Interviewer: Which surface does this nanobody cover? The target is profilin from Parabasalia: MSWTQFIDLLGTNITSAGIFRFDGESLAATKDFSITPEETVKLLDMYNKGSAFLSETFTFKGVEYSILRADSENIQMRYHSAGLMVSKCKSCFIFAYHTDRVQAQNCYEAVVHVANILRSYGY

The starting binder is: EVQLVESGGGLVQPGGSLRLSCTASGMDSDKYIMGWYRQAPGNQRELAATITSDDRIKYADSVKGRFTISRDKNTVYLQMNSLKPEDTAVYYCHLLLFLGGFELRSYWGQGTQVTVSS

The two are predicted to dock like this:
């Protein structure tokens, strides 16, 4: 229950989201939103490769997303007008999905805002 | 032993203002998020505004520009201006306390009625 308050902080600029440990364990998530261990390993490996691997793709729930930008903290991905946004903290990461009814920049800003709070408290 | 003491609220005409306050005591951590959720009859509880112990602020879109959250030590205030009938709800003070590691503790006030009506 306590970690679910961070889902509230993400607001309406996400469609589905979760906060996960680096083994993929959920600290909080919206209904039916989860990430597999294989998906978690792939996401974390993308952080290790840096922005030089922007030609890679990430498959999530059978949909292949193109990587639009990636740095040491943030990875933004797209499939048509839908997208994924990931922000990596020291001990957890925030992973969000948005439909075409949400602007990608608004989802990005919402995720980064919550990630910065977590980082400021040592996560 | 953590306690939240809420004050404020009441009946006000549309366009009016109210100021809510909430004081947290008994905390054994200086890392926290405080704020206000609200719940109208028949609706789910929704976030209105939050402020972190290092003064990062978030507002719900429905109150942005009209509500202002602020903090003085362990007391948070919600200044509610340009109130509309849609703002009628019970307002709950909320404290999220960071205890170390992944341990968080959530505390809720008893709630304060705000009624905006002619």
């Amino acid at each position: 229950m306590s970690w679910t308050q961070f889902i509230d902080l993400l607001g309406t600029n996400i469609t589905s989201a979760g906060i996960f440990r680096f083994d993929g364990e959920s600290l909080a998530a919206t209904k039916d939103f989860s990430i597999t261990p294989e998906e978690t390993v792939k996401l974390l490996d993308m952080y290790n490769k840096g922005s030089a691997f922007l030609s890679e793709t990430f498959t999530f729930k059978g949909v292949e997303y193109s990587i639009l930008r990636a740095d040491s903290e943030n990875i933004q991905m797209r499939y048509h007008s839908a997208g994924l946004m990931v922000s990596k903290c020291k001990s957890c990461f925030i992973f969000a999905y948005h439909t075409d009814r949400v602007q990608a920049q608004n989802c990005y800003e919402a995720v980064v805002h919550v990630a910065n709070i977590l980082r400021s408290y040592g996560y | 032993e953590v306690q939240l003491v809420e004050s404020g609220g009441g009946l006000v005409q549309p366009g009016g203002s109210l100021r809510l306050s909430c004081t947290a005591s008994g905390m054994d951590s200086d890392k926290y998020i405080m704020g206000w959720y609200r719940q109208a009859p028949g609706n789910q509880r929704e976030l209105a505004a939050t402020i972190t112990s290092d003064d990062r602020i978030k507002y719900a879109d429905s109150v942005k520009g009209r509500f202002t959250i602020s903090r003085d030590k362990n007391t948070v205030y919600l200044q509610m201006n340009s109130l509309k009938p849609e703002d009628t709800a019970v307002y709950y003070c909320h404290l999220l306390l960071f205890l170390g590691g992944f341990e968080l503790r959530s505390y809720w006030g008893q709630g304060t009625q705000v009624t905006v009506s002619s």

Designer: Mainly the helices at the two ends of the target chain. Numbering each chain sequentially, one offers S2, W3, Q5, F6, D8 and L9, the other I117 and Y121, with Y123 just beyond. Every structure and binding effect here is computed from models rather than measured. Each trial is compared with the parent, the best design so far.

Interviewer: The first trial combines I33→V in CDR1 with F98→P and L104→P in CDR3. Is it predicted to be the better binder?

Designer: No, far worse. Binder position 98 loses target F6 and Y123, and position 33 trades F6 for Y121, although P104 keeps the leucine's contacts. Poorer coverage of F6 may matter, but no single swap can be blamed.

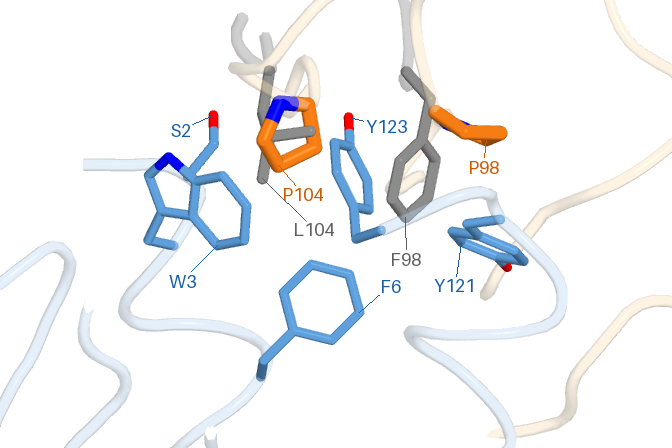
L104→P and F98→P beside target S2, W3, F6, Y121 and Y123, with old side chains gray, new ones orange and target residues blue. The close-ups each come from a single predicted structure, whose polar contacts are dashed; the text goes by what most predictions agree on, which may be fewer bonds.

Interviewer: How does F98→Y alone bind compared with the parent?

Designer: Far more weakly, by prediction, and its placement is uncertain. The binder's phenylalanine lies against target F6, Y121 and Y123. An added hydroxyl may be hard to accommodate among those rings, though there are no reliable contacts to confirm that.

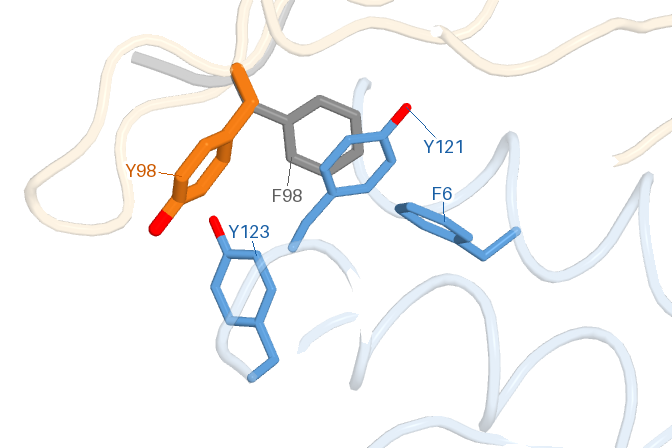
F98→Y laid onto the parent's pose, with target F6, Y121 and Y123.

Interviewer: What's the outcome of I33→V, F98→L and L104→A together?

Designer: A large predicted reduction, again without a trustworthy pose. All three swaps shrink binder side chains that touch target F6, so lost hydrophobic packing is a plausible cause.

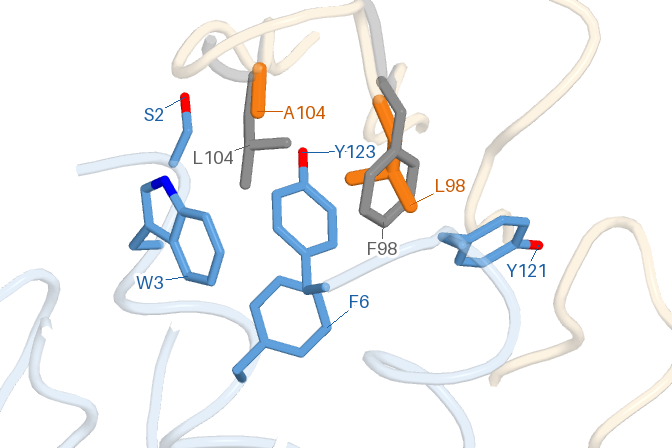
L104→A and F98→L laid onto the parent's pose, with target S2, W3, F6, Y121 and Y123.

Interviewer: Evaluate the effect of K58→S, in CDR2, on affinity.

Designer: Predicted affinity increases, making this the parent. The lysine rests on target L9 and hydrogen bonds to its backbone. Serine bonds to target H113 instead, while binder I33 picks up target Y121. A short polar side chain seems to fit here better than a long, charged one.

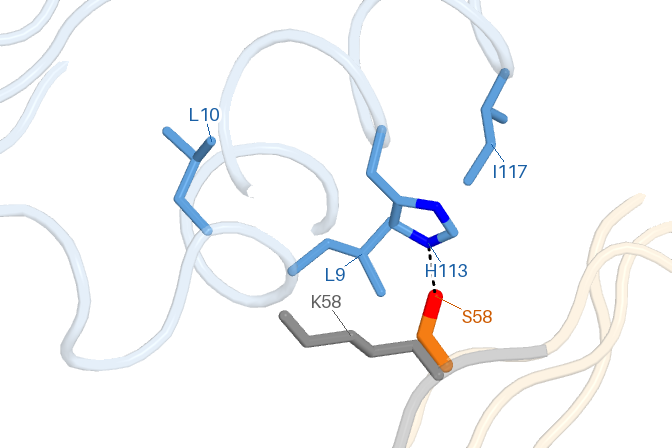
K58→S with target L9, L10, H113 and I117.

Interviewer: Do Y32→E in CDR1, T52→G in CDR2 and L96→F in CDR3 make a better binder?

Designer: No, it's predicted worse. Binder E32 keeps the backbone bond to target Y121. But glycine gives up threonine's packing on target I117 and Y121, and F96 retains only Q5 of the leucine's partners, S2, Q5 and F6. New bonds from binder D54 apparently don't compensate.

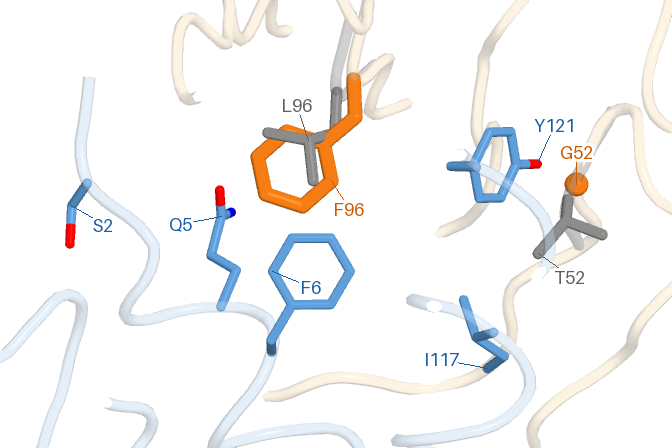
L96→F and T52→G with target S2, Q5, F6, I117 and Y121.

Interviewer: Describe how L96→K binds.

Designer: Far more weakly in the model, and in a different pose. The lysine finds no stable partner on the target. Burying a charge where leucine meets target F6 is probably costly.

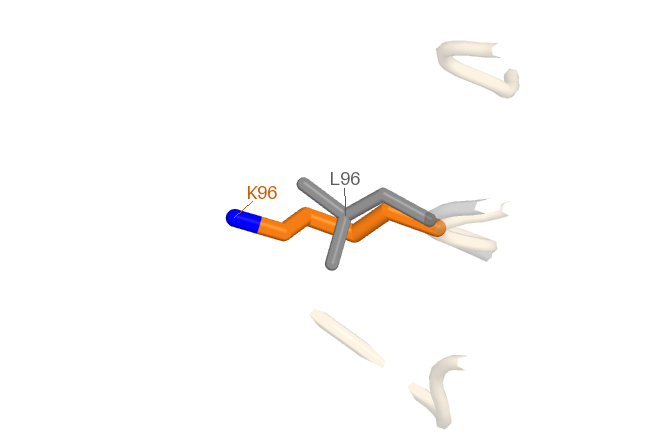
L96→K with the old binder laid onto the new pose, and no target residue close enough to draw.

Interviewer: What comes of I57→P, in CDR2?

Designer: A predicted improvement, and it becomes the parent. Both residues only graze target H113, so direct contact doesn't explain it. Neighboring binder R56 now packs against H113, and proline may help by restraining the backbone.

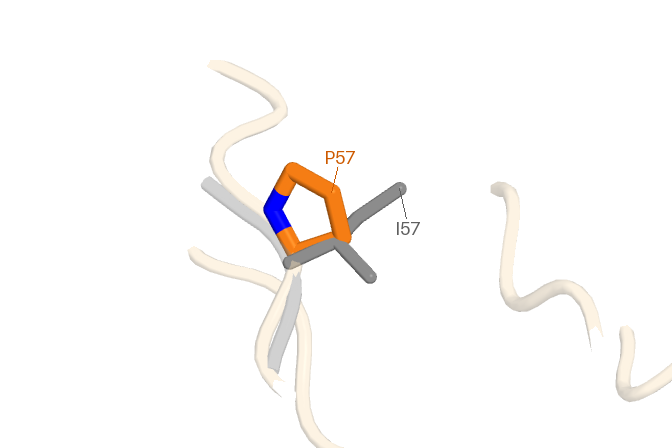
I57→P, with no target residue close enough to draw.

Interviewer: How does D54→N, also in CDR2, affect affinity?

Designer: There's no discernible predicted effect, so the parent stays. Aspartate hardly reaches target S120, whereas asparagine hydrogen bonds to it. Meanwhile binder Y37 gains packing on target D8, but it and binder H94 lose packing on Q5. An extra hydrogen bond needn't bring a net gain.

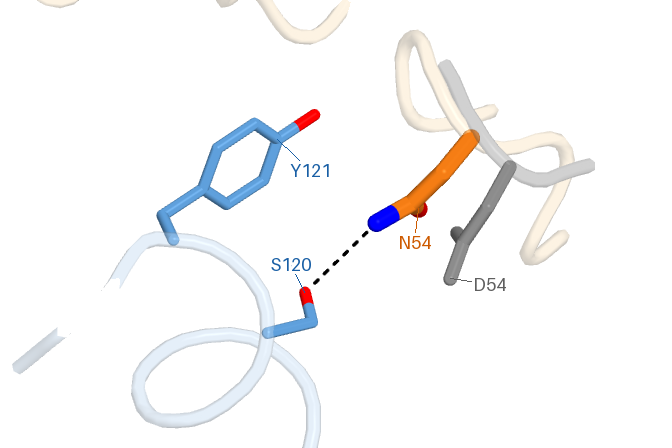
D54→N with target S120 and Y121.

Interviewer: Is F98→S predicted to be better?

Designer: No, far worse. Serine keeps target Y121 but loses F6 and Y123, and the binder's backbone bonds to Y121 rearrange. A small polar group presumably can't fill the ring's place in that aromatic cluster.

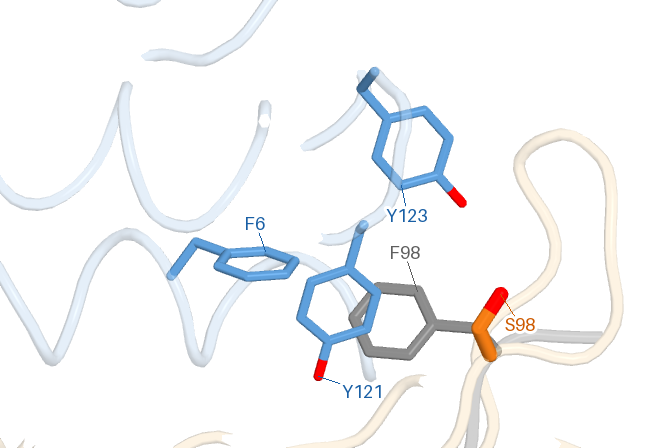
F98→S with target F6, Y121 and Y123.

Interviewer: How does F102→N, in CDR3, compare with the parent?

Designer: It's expected to bind more weakly. The phenylalanine nestles against target W3, R21, L27, S91 and Y123, with a backbone bond to W3. Asparagine offers only a bond to S91. Nearby binder residues form backbone bonds to Y123, but these seem a poor substitute for the ring.

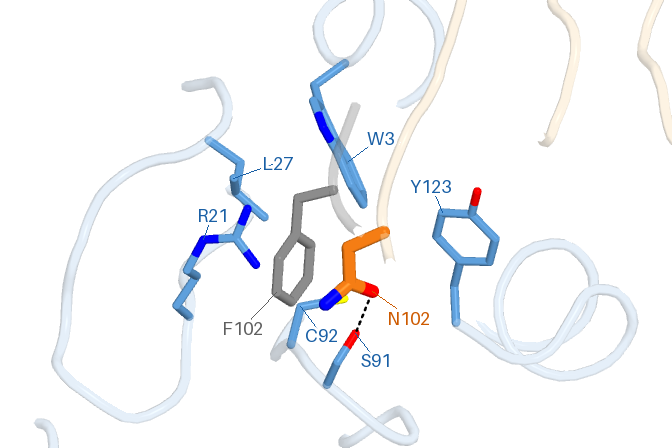
F102→N with target W3, R21, L27, S91, C92 and Y123.

Interviewer: What's the outcome of D54→N and R56→I in CDR2, with R105→K in CDR3?

Designer: An improvement in predicted binding, so all three carry forward. Binder N54 bonds to target S120. I56 drops arginine's contact with target H113 but keeps I117, a natural hydrophobic partner. Position 105 only brushes target S2 either way. Since D54→N alone is neutral, the gain probably involves the other swaps, whose effects can't be separated.

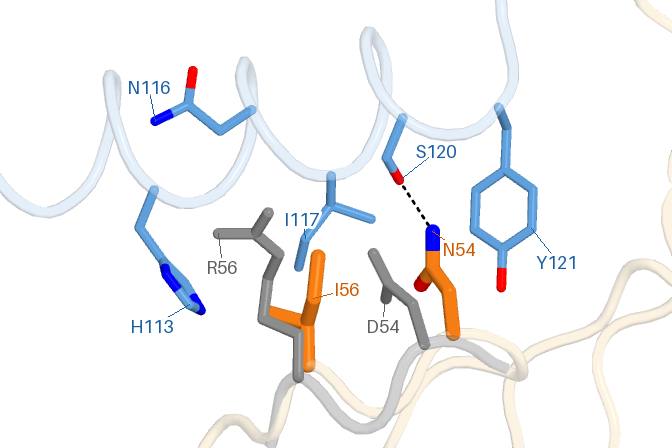
R56→I and D54→N with target H113, N116, I117, S120 and Y121.

Interviewer: Evaluate T50→A, S53→Y and S58→I, all in CDR2.

Designer: Predicted affinity falls sharply. Binder position 50 loses its faint touch on target L9. Y53 adds packing on target S120 and Y121, and I58 on L9 and I117. However, the serines' side-chain bonds to Y121 and H113 disappear, as do the contacts of binder N54 and I56. The added bulk may displace the loop.

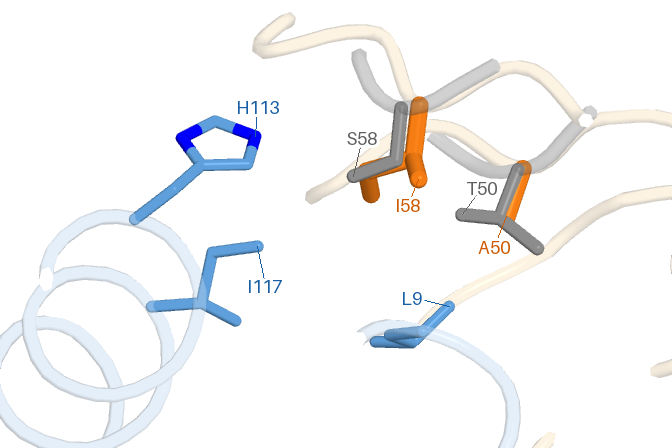
S58→I and T50→A with target L9, H113 and I117.

Interviewer: Does F102→S make the better binder?

Designer: No, it's predicted worse. Serine preserves the backbone bond to target W3 and adds a bond to R21, yet the ring's packing is gone. As with asparagine, polar contacts don't seem to replace it.

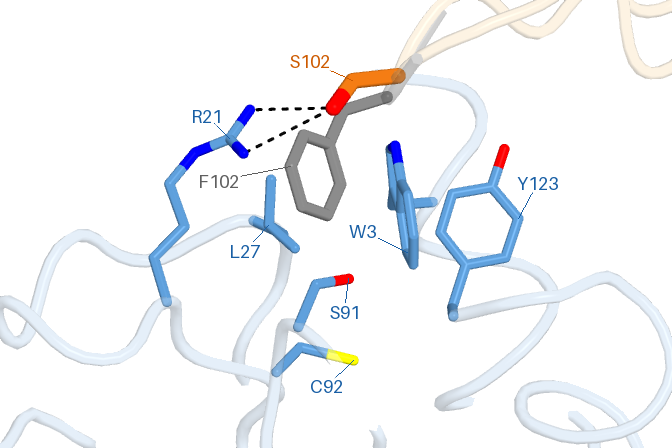
F102→S with target W3, R21, L27, S91, C92 and Y123.

Interviewer: Describe how S58→G binds.

Designer: Less tightly than the parent, in the model. Glycine loses the hydrogen bond to target H113 and only skims it and L9. That suggests serine contributes through its hydroxyl as well as by being small, though glycine may also loosen the backbone.

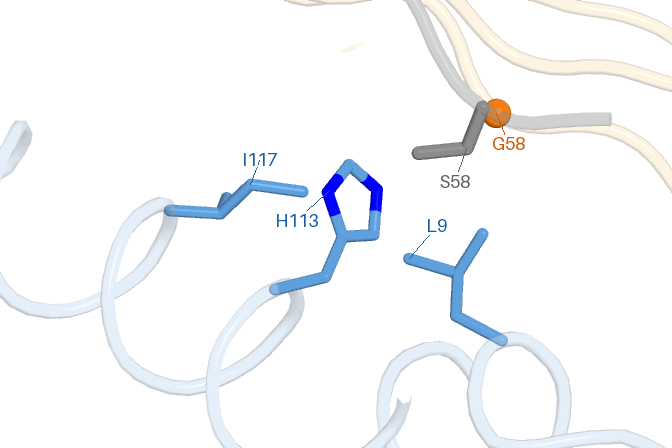
S58→G with target L9, H113 and I117.

Interviewer: What comes of S58→N, F98→W and F102→L?

Designer: A large predicted reduction. Binder N58 still bonds to target H113, and W98 keeps the aromatic contacts while adding a bond to Y123. L102 holds target W3 and Y123 but loses R21, L27 and S91. That loss may contribute, as may crowding by tryptophan, but the contacts don't fully explain so steep a drop.

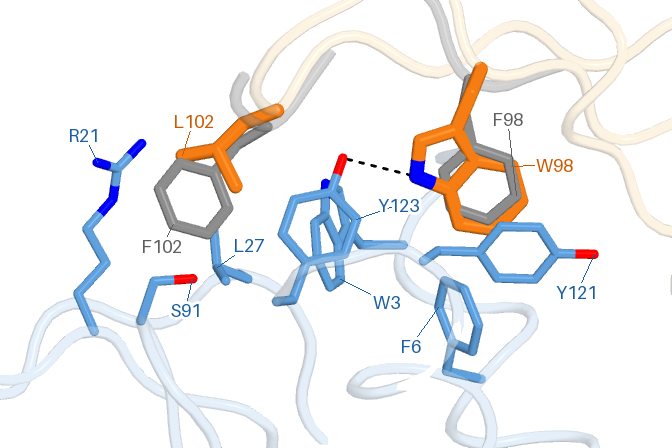
F102→L and F98→W with target W3, F6, R21, L27, S91, Y121 and Y123.

Interviewer: What does F102→Y do to affinity?

Designer: Nothing discernible is predicted, and the parent stays. Tyrosine keeps the packing on target W3, R21, L27 and Y123, and hydrogen bonds to S91. Unlike binder position 98, this site tolerates a hydroxyl, perhaps because a polar partner is within reach.

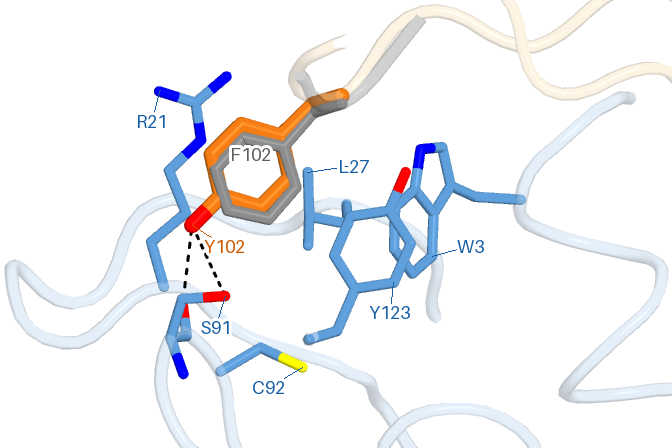
F102→Y with target W3, R21, L27, S91, C92 and Y123.

Interviewer: Are K31→R and I33→V in CDR1, with L104→P in CDR3, predicted to be better?

Designer: No, far worse. Binder R31 adds a bond to the backbone of target Y121, but V33 loses target F6 and P104 loses S2. Binder N54 and I56 also let go of their partners. Thinner packing on the first helix may contribute, though no swap is isolated.

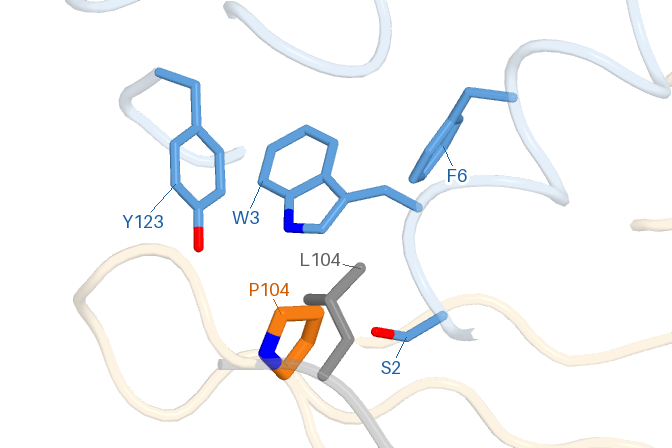
L104→P with target S2, W3, F6 and Y123.

Interviewer: How does the variant with Y32→E and I33→L in CDR1, plus G101→L in CDR3, bind?

Designer: Far more weakly, by prediction. Binder E32 keeps its backbone bond, but L33 shifts from target F6 and Y121 to Q5 and F6. L101 packs on target Y123 in place of glycine's backbone bond. Binder S53 and N54 lose their side-chain bonds to target Y121 and S120, suggesting a poorer fit along that helix.

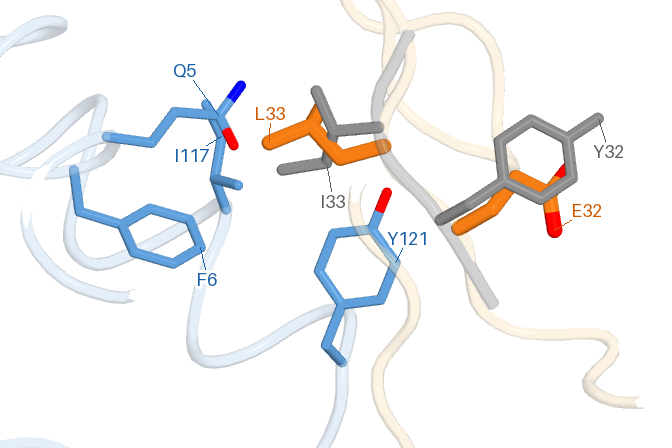
I33→L and Y32→E with target Q5, F6, I117 and Y121.

Interviewer: Which design comes out best overall?

Designer: The one carrying D54→N, R56→I, I57→P, K58→S and R105→K. It's predicted to bind far better than the start, with a confidently modelled interface. Its sequence is: EVQLVESGGGLVQPGGSLRLSCTASGMDSDKYIMGWYRQAPGNQRELAATITSNDIPSYADSVKGRFTISRDKNTVYLQMNSLKPEDTAVYYCHLLLFLGGFELKSYWGQGTQVTVSS

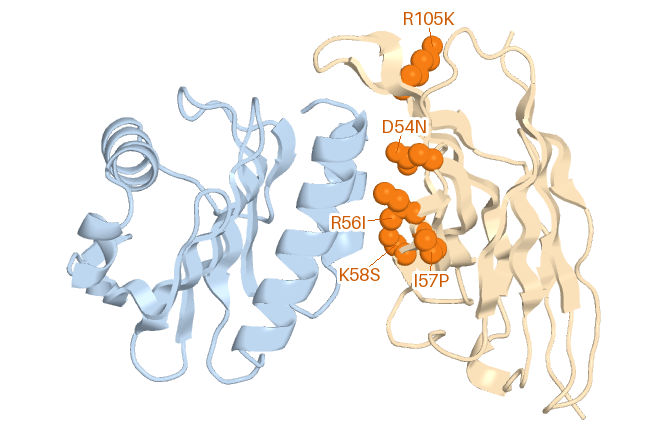
The whole final complex, target pale blue and binder pale orange, with side chains that differ from the start as orange spheres.

Interviewer: So what does this target want from a binder?

Designer: The predictions favor a hydrophobic CDR3 over the target's aromatic residues. That means phenylalanine at binder 98 against F6, Y121 and Y123, phenylalanine or tyrosine at 102 against W3, R21 and L27, and leucine at 96 along the first helix. Binder I33 and L104 look worth keeping, though they change only alongside other swaps. Binder Y37 and S53 supply hydrogen bonds, to target Q5 and D8 and to Y121 respectively.

The predicted gains lie mostly around CDR2: serine at binder 58 for target H113, proline at 57 and, with less certainty, isoleucine at 56 against target I117. The models argue against charge at binder 96, even an added hydroxyl at 98, glycine at 58, and trading the ring at 102 for a small polar side chain.